Minibinder recognition of an Hsp20 domain from Angomonas

The target is a putative Angomonas protein, or one domain of it, annotated as Hsp20/alpha crystallin family/HSP20-like domain found in ArsA.

Target sequence: MFDFFMDRGGNFPAMDLLESADSYKLFADMPQVKKEDIKINTEEGNLLCISGKRISNYSNEDQHDIVFNERLFGSFKKCLRLREPINVDGVSAQFQDNVLSVTIPKVQSTKSKSFIDIN

Its site combines a strand available for backbone pairing, nearby loops and a phenylalanine-rich N-terminal segment. The binder has 81 residues.

Starting binder: MRLRRLRNVASVTQEIEIERIEIEKGGKKKDVYAQLVTVRYYDKNGNLLEEERYYYANGEFIPLDDLDEDEARRRLRRRLQ

Predicted structure:
Amino acid sequence: MFDFFMDRGGNFPAMDLLESADSYKLFADMPQVKKEDIKINTEEGNLLCISGKRISNYSNEDQHDIVFNERLFGSFKKCLRLREPINVDGVSAQFQDNVLSVTIPKVQSTKSKSFIDIN
Amino acid sequence: MRLRRLRNVASVTQEIEIERIEIEKGGKKKDVYAQLVTVRYYDKNGNLLEEERYYYANGEFIPLDDLDEDEARRRLRRRLQ
Repeated sequence: MFDFFMDRGGNFPAMDLLESADSYKLFADMPQVKKEDIKINTEEGNLLCISGKRISNYSNEDQHDIVFNERLFGSFKKCLRLREPINVDGVSAQFQDNVLSVTIPKVQSTKSKSFIDIN
Repeated sequence: MRLRRLRNVASVTQEIEIERIEIEKGGKKKDVYAQLVTVRYYDKNGNLLEEERYYYANGEFIPLDDLDEDEARRRLRRRLQ
């Protein structure tokens, strides 16, 4: 059984994706991530990507040995291949209390790449 | 060793393909969303340290280690039924 990889830092950020007839909604938990480091973009193939950097709140200068560490820090990129075309111009995002919330309207066609502002 | 590779991880990428699979539970057919996930771990120089692929749905997951996708999907379906 391969359970440890599912629960380790490799599954970061943890996400919920919701779907309705006219939109998707995405929620992602991002502790230790600065808003200015979060990037949301689209790629070919109806791919929605969220990337950023998770920053450790300790360093080698902390004067403590690491007994164990289960949080994975560094750069991350998580891409979802959505089933239906999205209206990239209508995508909106908010980052509050370490949660990224993204609303993604559907349409008949998609654009290739764009950057989404995070409020 | 896999644990040593994880110690050197500087970045992680994940690609998730969402699939609908049909299962039968309690004599009824229904659709369940499943995820085919590819996870890649890289060091600070961009070298691939580890790659992991699995199917996941409703709390069940099947790693693709030595399985092809069809076998993994069949095992996932059995666990959900």

Initially, the binder's first strand pairs with target S75 through R81, while its third and fourth strands meet target D3, F5 and M6. All structures and outcomes here are predictions, unsupported by any measurement of affinity. Each candidate mutates the binder's parent sequence, meaning the best design so far.

1. S11→V, Q14→K and E17→D, all in the first strand, give a predicted loss. D17 forms a salt bridge with target R81, but V11 loses touch with target S75. K14 gives up glutamine's hydrogen bonds to the backbone of target G10 and F12, bonds to N11 instead, and brings positive charge near K78. The binder shifts and its pairing with S75 opens, which may outweigh the new bridge.

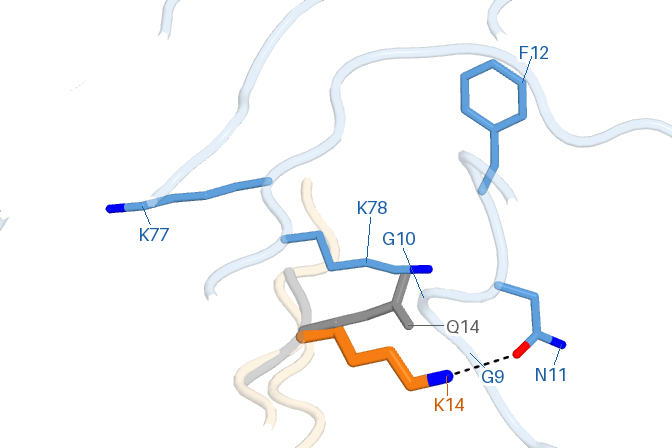
Q14→K is shown near target G10, N11, F12 and K78, with the old side chain gray, the new one orange and target residues blue. In every panel, a dashed line is a polar contact in that particular model; a bond that most other predictions lack is treated as absent in the text.

2. Y54→P in the third strand and F61→M in the fourth leave the prediction about level. Position 54 moves from target M6 to F5, while M61 only grazes target D3 and M6, where phenylalanine packed. The starting design remains the parent sequence.

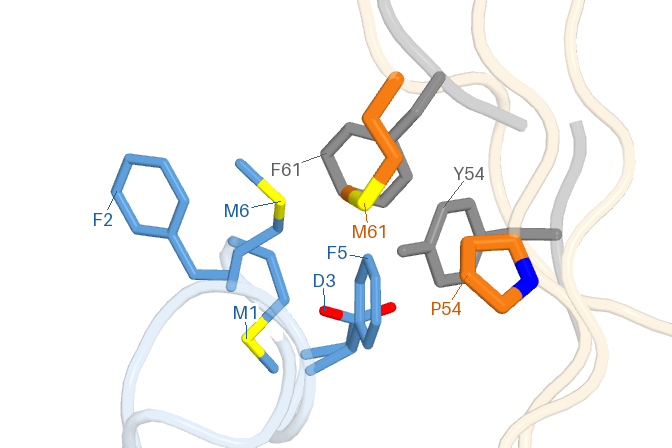
F61→M and Y54→P are shown with target D3, F5 and M6.

3. The candidate with Q14→T and Y54→I outperforms in silico, and both mutations are carried forward. T14 loses the bonds to target G10 and F12 but keeps backbone pairing with K77 and C79. I54 exchanges target M6 for F5, and binder I18 now pairs with target R81. Both new residues are beta-branched and may favor the strand conformation, though their effects cannot be separated here.

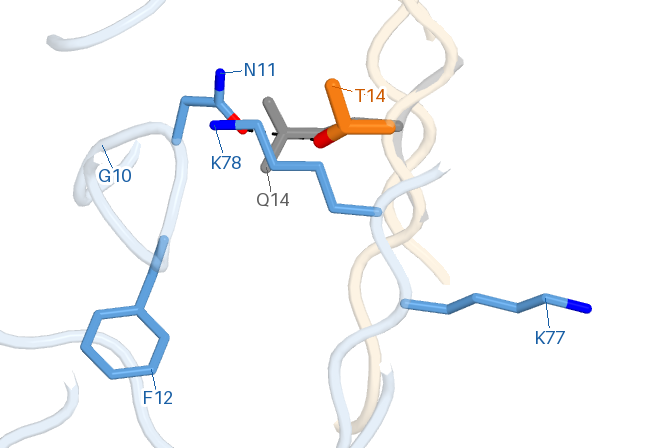
Q14→T is shown with target G10, F12, K77 and K78.

4. With V9→F in the N-terminal loop and I16→D in the first strand, the modelled interface deteriorates. F9 keeps target L72 and adds R8. D16 preserves backbone pairing but sets a carboxylate against hydrophobic target L80, probably a costly place to shed water.

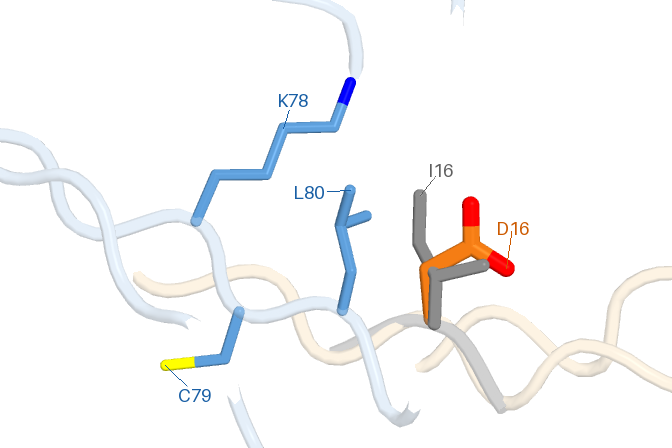
I16→D is shown beside target K78, C79 and L80.

5. Combining S11→V with second-strand Y41→F underperforms in silico. V11 only brushes target S75. F41 rests on target R8 but lacks a hydroxyl, and tyrosine's hydrogen bond to the target F5 backbone disappears. Removing either polar group could contribute.

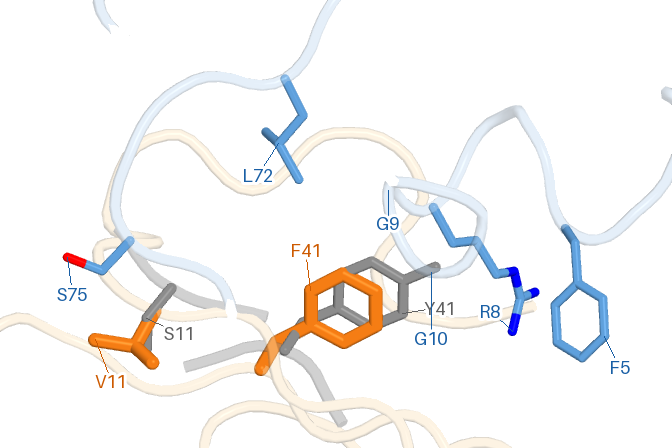
Y41→F and S11→V are shown with target F5, R8 and S75.

6. E15→Y and E17→F in the first strand bring a predicted gain and enter the parent sequence. Where E15 scarcely reached target C79, Y15 lies against both L47 and C79. F17 maintains contact with target R81. Covering a hydrophobic patch with tyrosine is a plausible benefit, although the mutations act together.

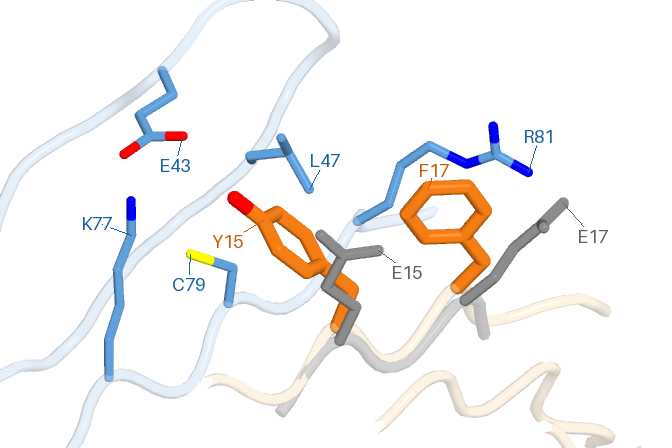
E15→Y and E17→F are shown with target L47, C79 and R81.

7. Second-strand V39→Y with F61→L produces a large predicted loss. Position 39 leaves target F5 for G10 and N11, while position 61 has no lasting contact before or after. The binder shifts, parting its V37 from target F5 and its Y33 from target R83. Tyrosine may be too bulky for the space valine occupied.

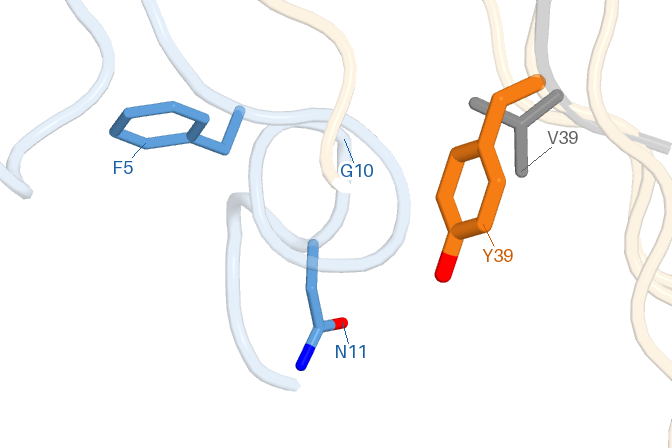
V39→Y is shown with target F5, G10 and N11.

8. L6→R, T13→E and F61→Y make little difference in silico and are not kept. Loop position 6 loses a faint contact with target R8, first-strand E13 leans on target K77 as threonine did, and Y61 reaches target F4. Despite their opposite charges, E13 and K77 form no salt bridge.

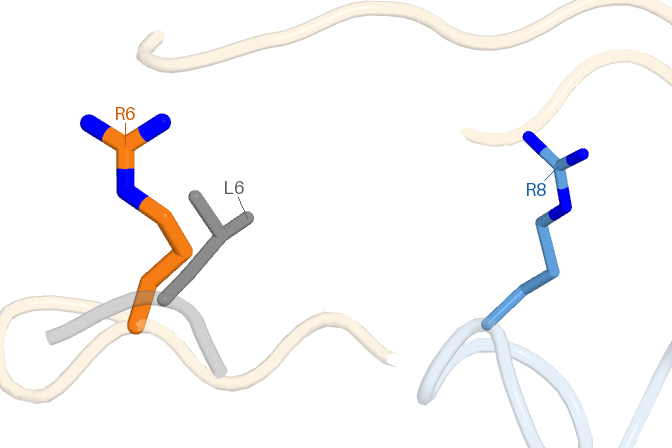
L6→R is shown with target R8.

9. After F61→Y and the loop mutation L67→G, the prediction is essentially unchanged, and the parent sequence stands. Neither position holds a stable target contact in either form. Target F4 merely trades binder Y56 for E52 as its partner.

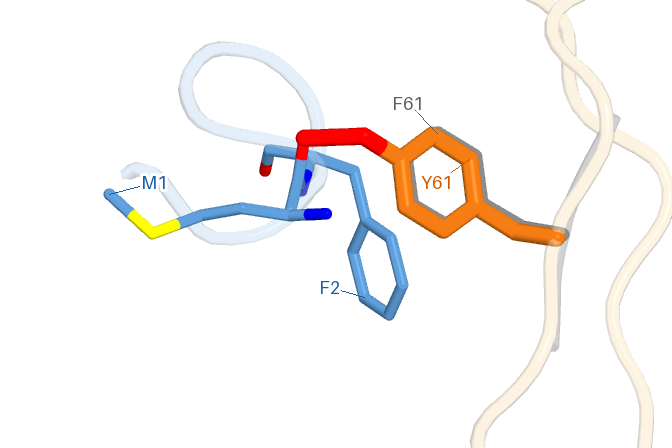
F61→Y is shown with target M1 and F2.

10. The candidate carrying T14→Q and F61→W underperforms in silico. Q14 regains its bonds to target G10 and F12, and the previously unengaged position 61 now meets target F2, F5 and M6. The binder shifts, however, losing contacts such as those of its R5 with target N69 and its Y33 with target R83. New local contacts apparently need not improve the overall fit.

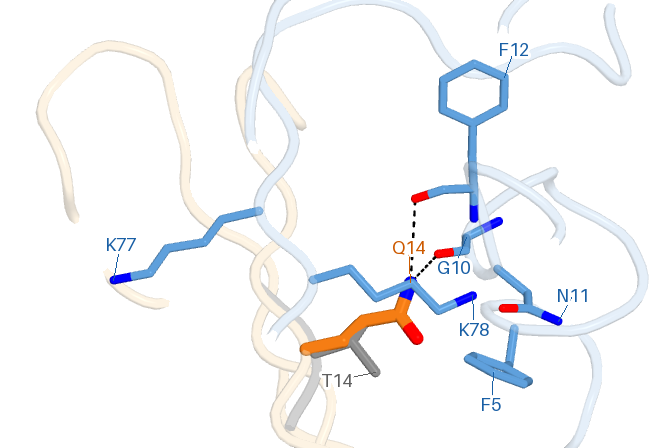
T14→Q is shown with target G10, F12, K77 and K78.

11. With T13→E, F17→D and F61→Y, the modelled interface improves, and all three pass into the parent sequence. D17 adds a salt bridge to the existing contact with target R81, E13 stays against target K77, and Y61 skims target F4. Binder T14 also gains a bond to the target G10 backbone. Since T13→E and F61→Y appear in the neutral candidate 8, charge pairing at 17 is the likeliest explanation, though it is not isolated and does not rescue candidate 1.

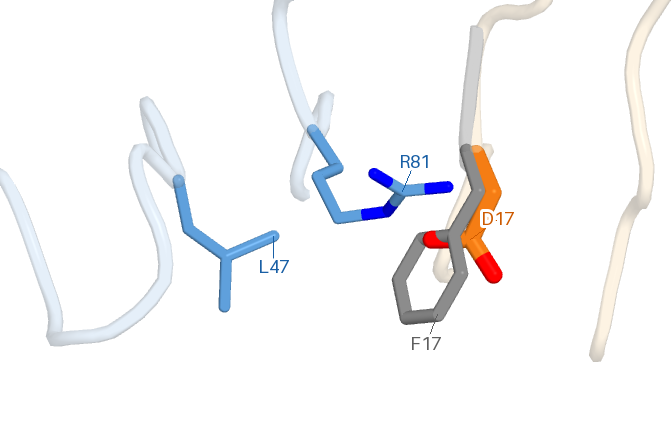
F17→D is shown with target L47 and R81.

12. R2→I, S11→L and R20→Y yield no clear predicted change and are set aside. In the N-terminal loop, I2 forfeits arginine's salt bridge to target D7 and its contacts with F4. On the first strand, L11 extends from target S75 to F76, and Y20 keeps contact with target R83 without the like charge. These effects may cancel.

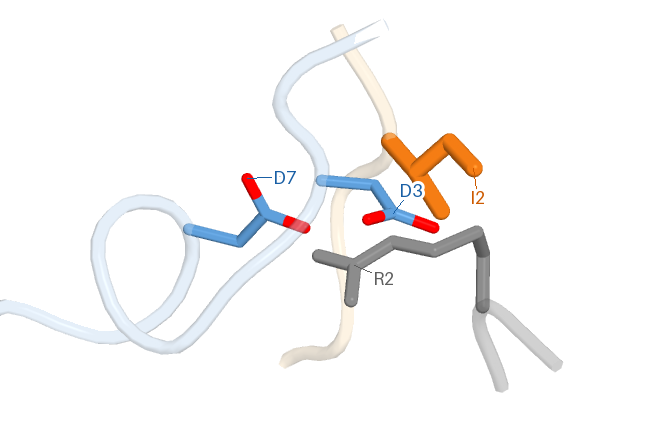
R2→I is shown near target D3 and D7, with the old binder laid onto the new pose.

13. Y15→E and Y61→F result in a predicted loss. E15 leaves target C79, touching L47 and forming a salt bridge with R81, while position 61 moves from the edge of target F4 to F2. Elsewhere, binder E50 loses its salt bridge to target R8. Together with candidate 6, this suggests that tyrosine suits position 15 better than glutamate.

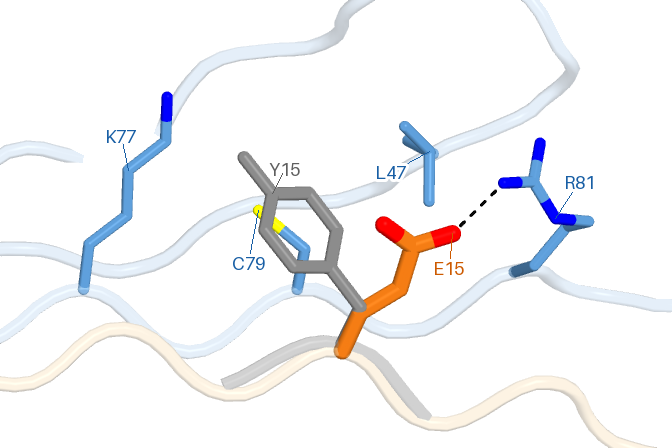
Y15→E is shown with target L47, C79 and R81.

14. Under V37→I, Y56→L and Y61→M, in the second, third and fourth strands, the modelled interface deteriorates. Position 37 switches from target F2 to F5, L56 loses tyrosine's contact with target M1, and M61 drops the slight contact with target F4. The aliphatic replacements may cover the target's N-terminus less well than the rings.

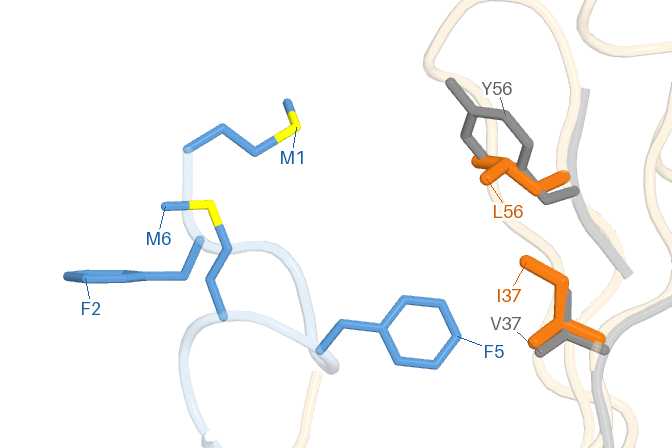
V37→I and Y56→L are shown with target M1, F2 and F5.

15. S11→Q with Y56→W underperforms in silico. Q11 still sits against target S75, and W56 retains target M1 while adding F2. The contacts do not explain this result.

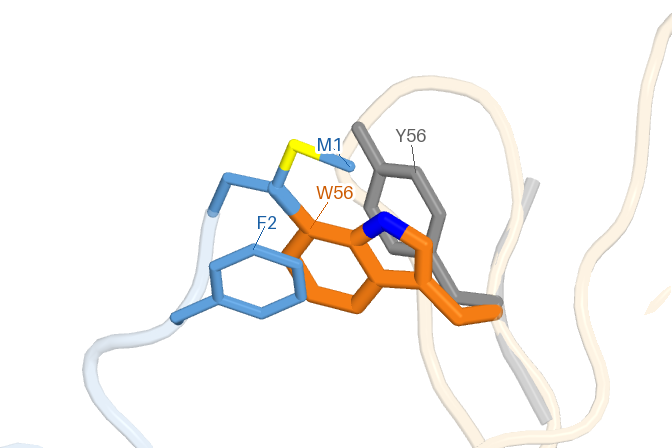
Y56→W is shown with target M1 and F2.

16. L6→F and first-strand I18→R cause a large predicted loss. Position 6 leaves target R8 and only grazes D7. R18 loses isoleucine's backbone bond to target R81 and most of its contact with R83. The binder shifts, breaking the bond from its Y33 to target E19. Repulsion from those target arginines may loosen this end of the strand.

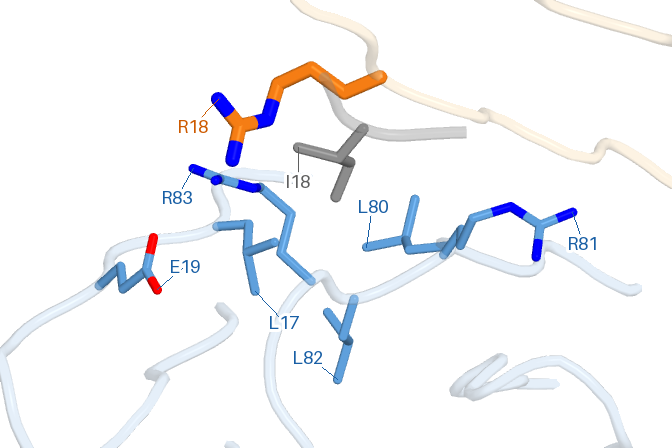
I18→R is shown with target E19, R81 and R83.

Candidate 11 is the best overall and far outperforms the starting design in silico. Its confidently modelled interface comes with the net mutations T13→E, Q14→T, E15→Y, E17→D, Y54→I and F61→Y.

Final binder: MRLRRLRNVASVETYIDIERIEIEKGGKKKDVYAQLVTVRYYDKNGNLLEEERIYYANGEYIPLDDLDEDEARRRLRRRLQ

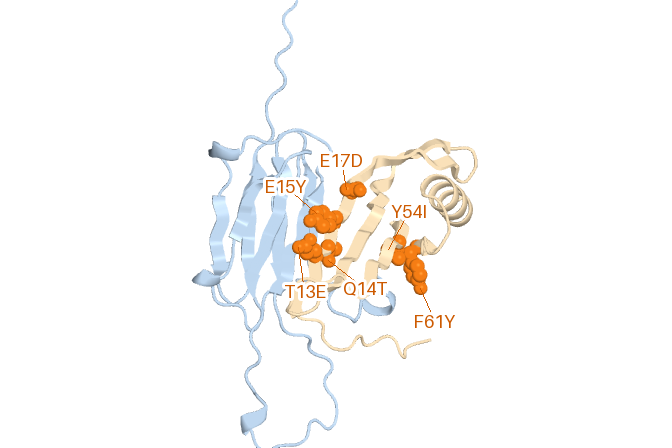
The final complex is shown with the target pale blue, the binder pale orange and side chains that differ from the start as orange spheres.

The predictions favor a binder strand whose positions 10, 12, 14, 16 and 18 pair with the backbone of target S75 through R81. Side-chain preferences are inferred from grouped mutations: compact threonine at 14, tyrosine at 15 over target C79, isoleucine at 16 against L80, aspartate at 17 opposite R81, and isoleucine at 18 beside R83. Around this strand, binder Y41, E50 and E52 engage target R8, while binder V37, I54 and Y56 offer nonpolar surface to target M1 and F2.

The same predictions argue against an acid at binder position 15 or 16, positive charge at 14 or 18, a bulky ring at 39, and replacing the tyrosines at 41 and 56. They also discourage extra contacts bought at the cost of moving the binder, since every candidate that shifts it shows a predicted loss.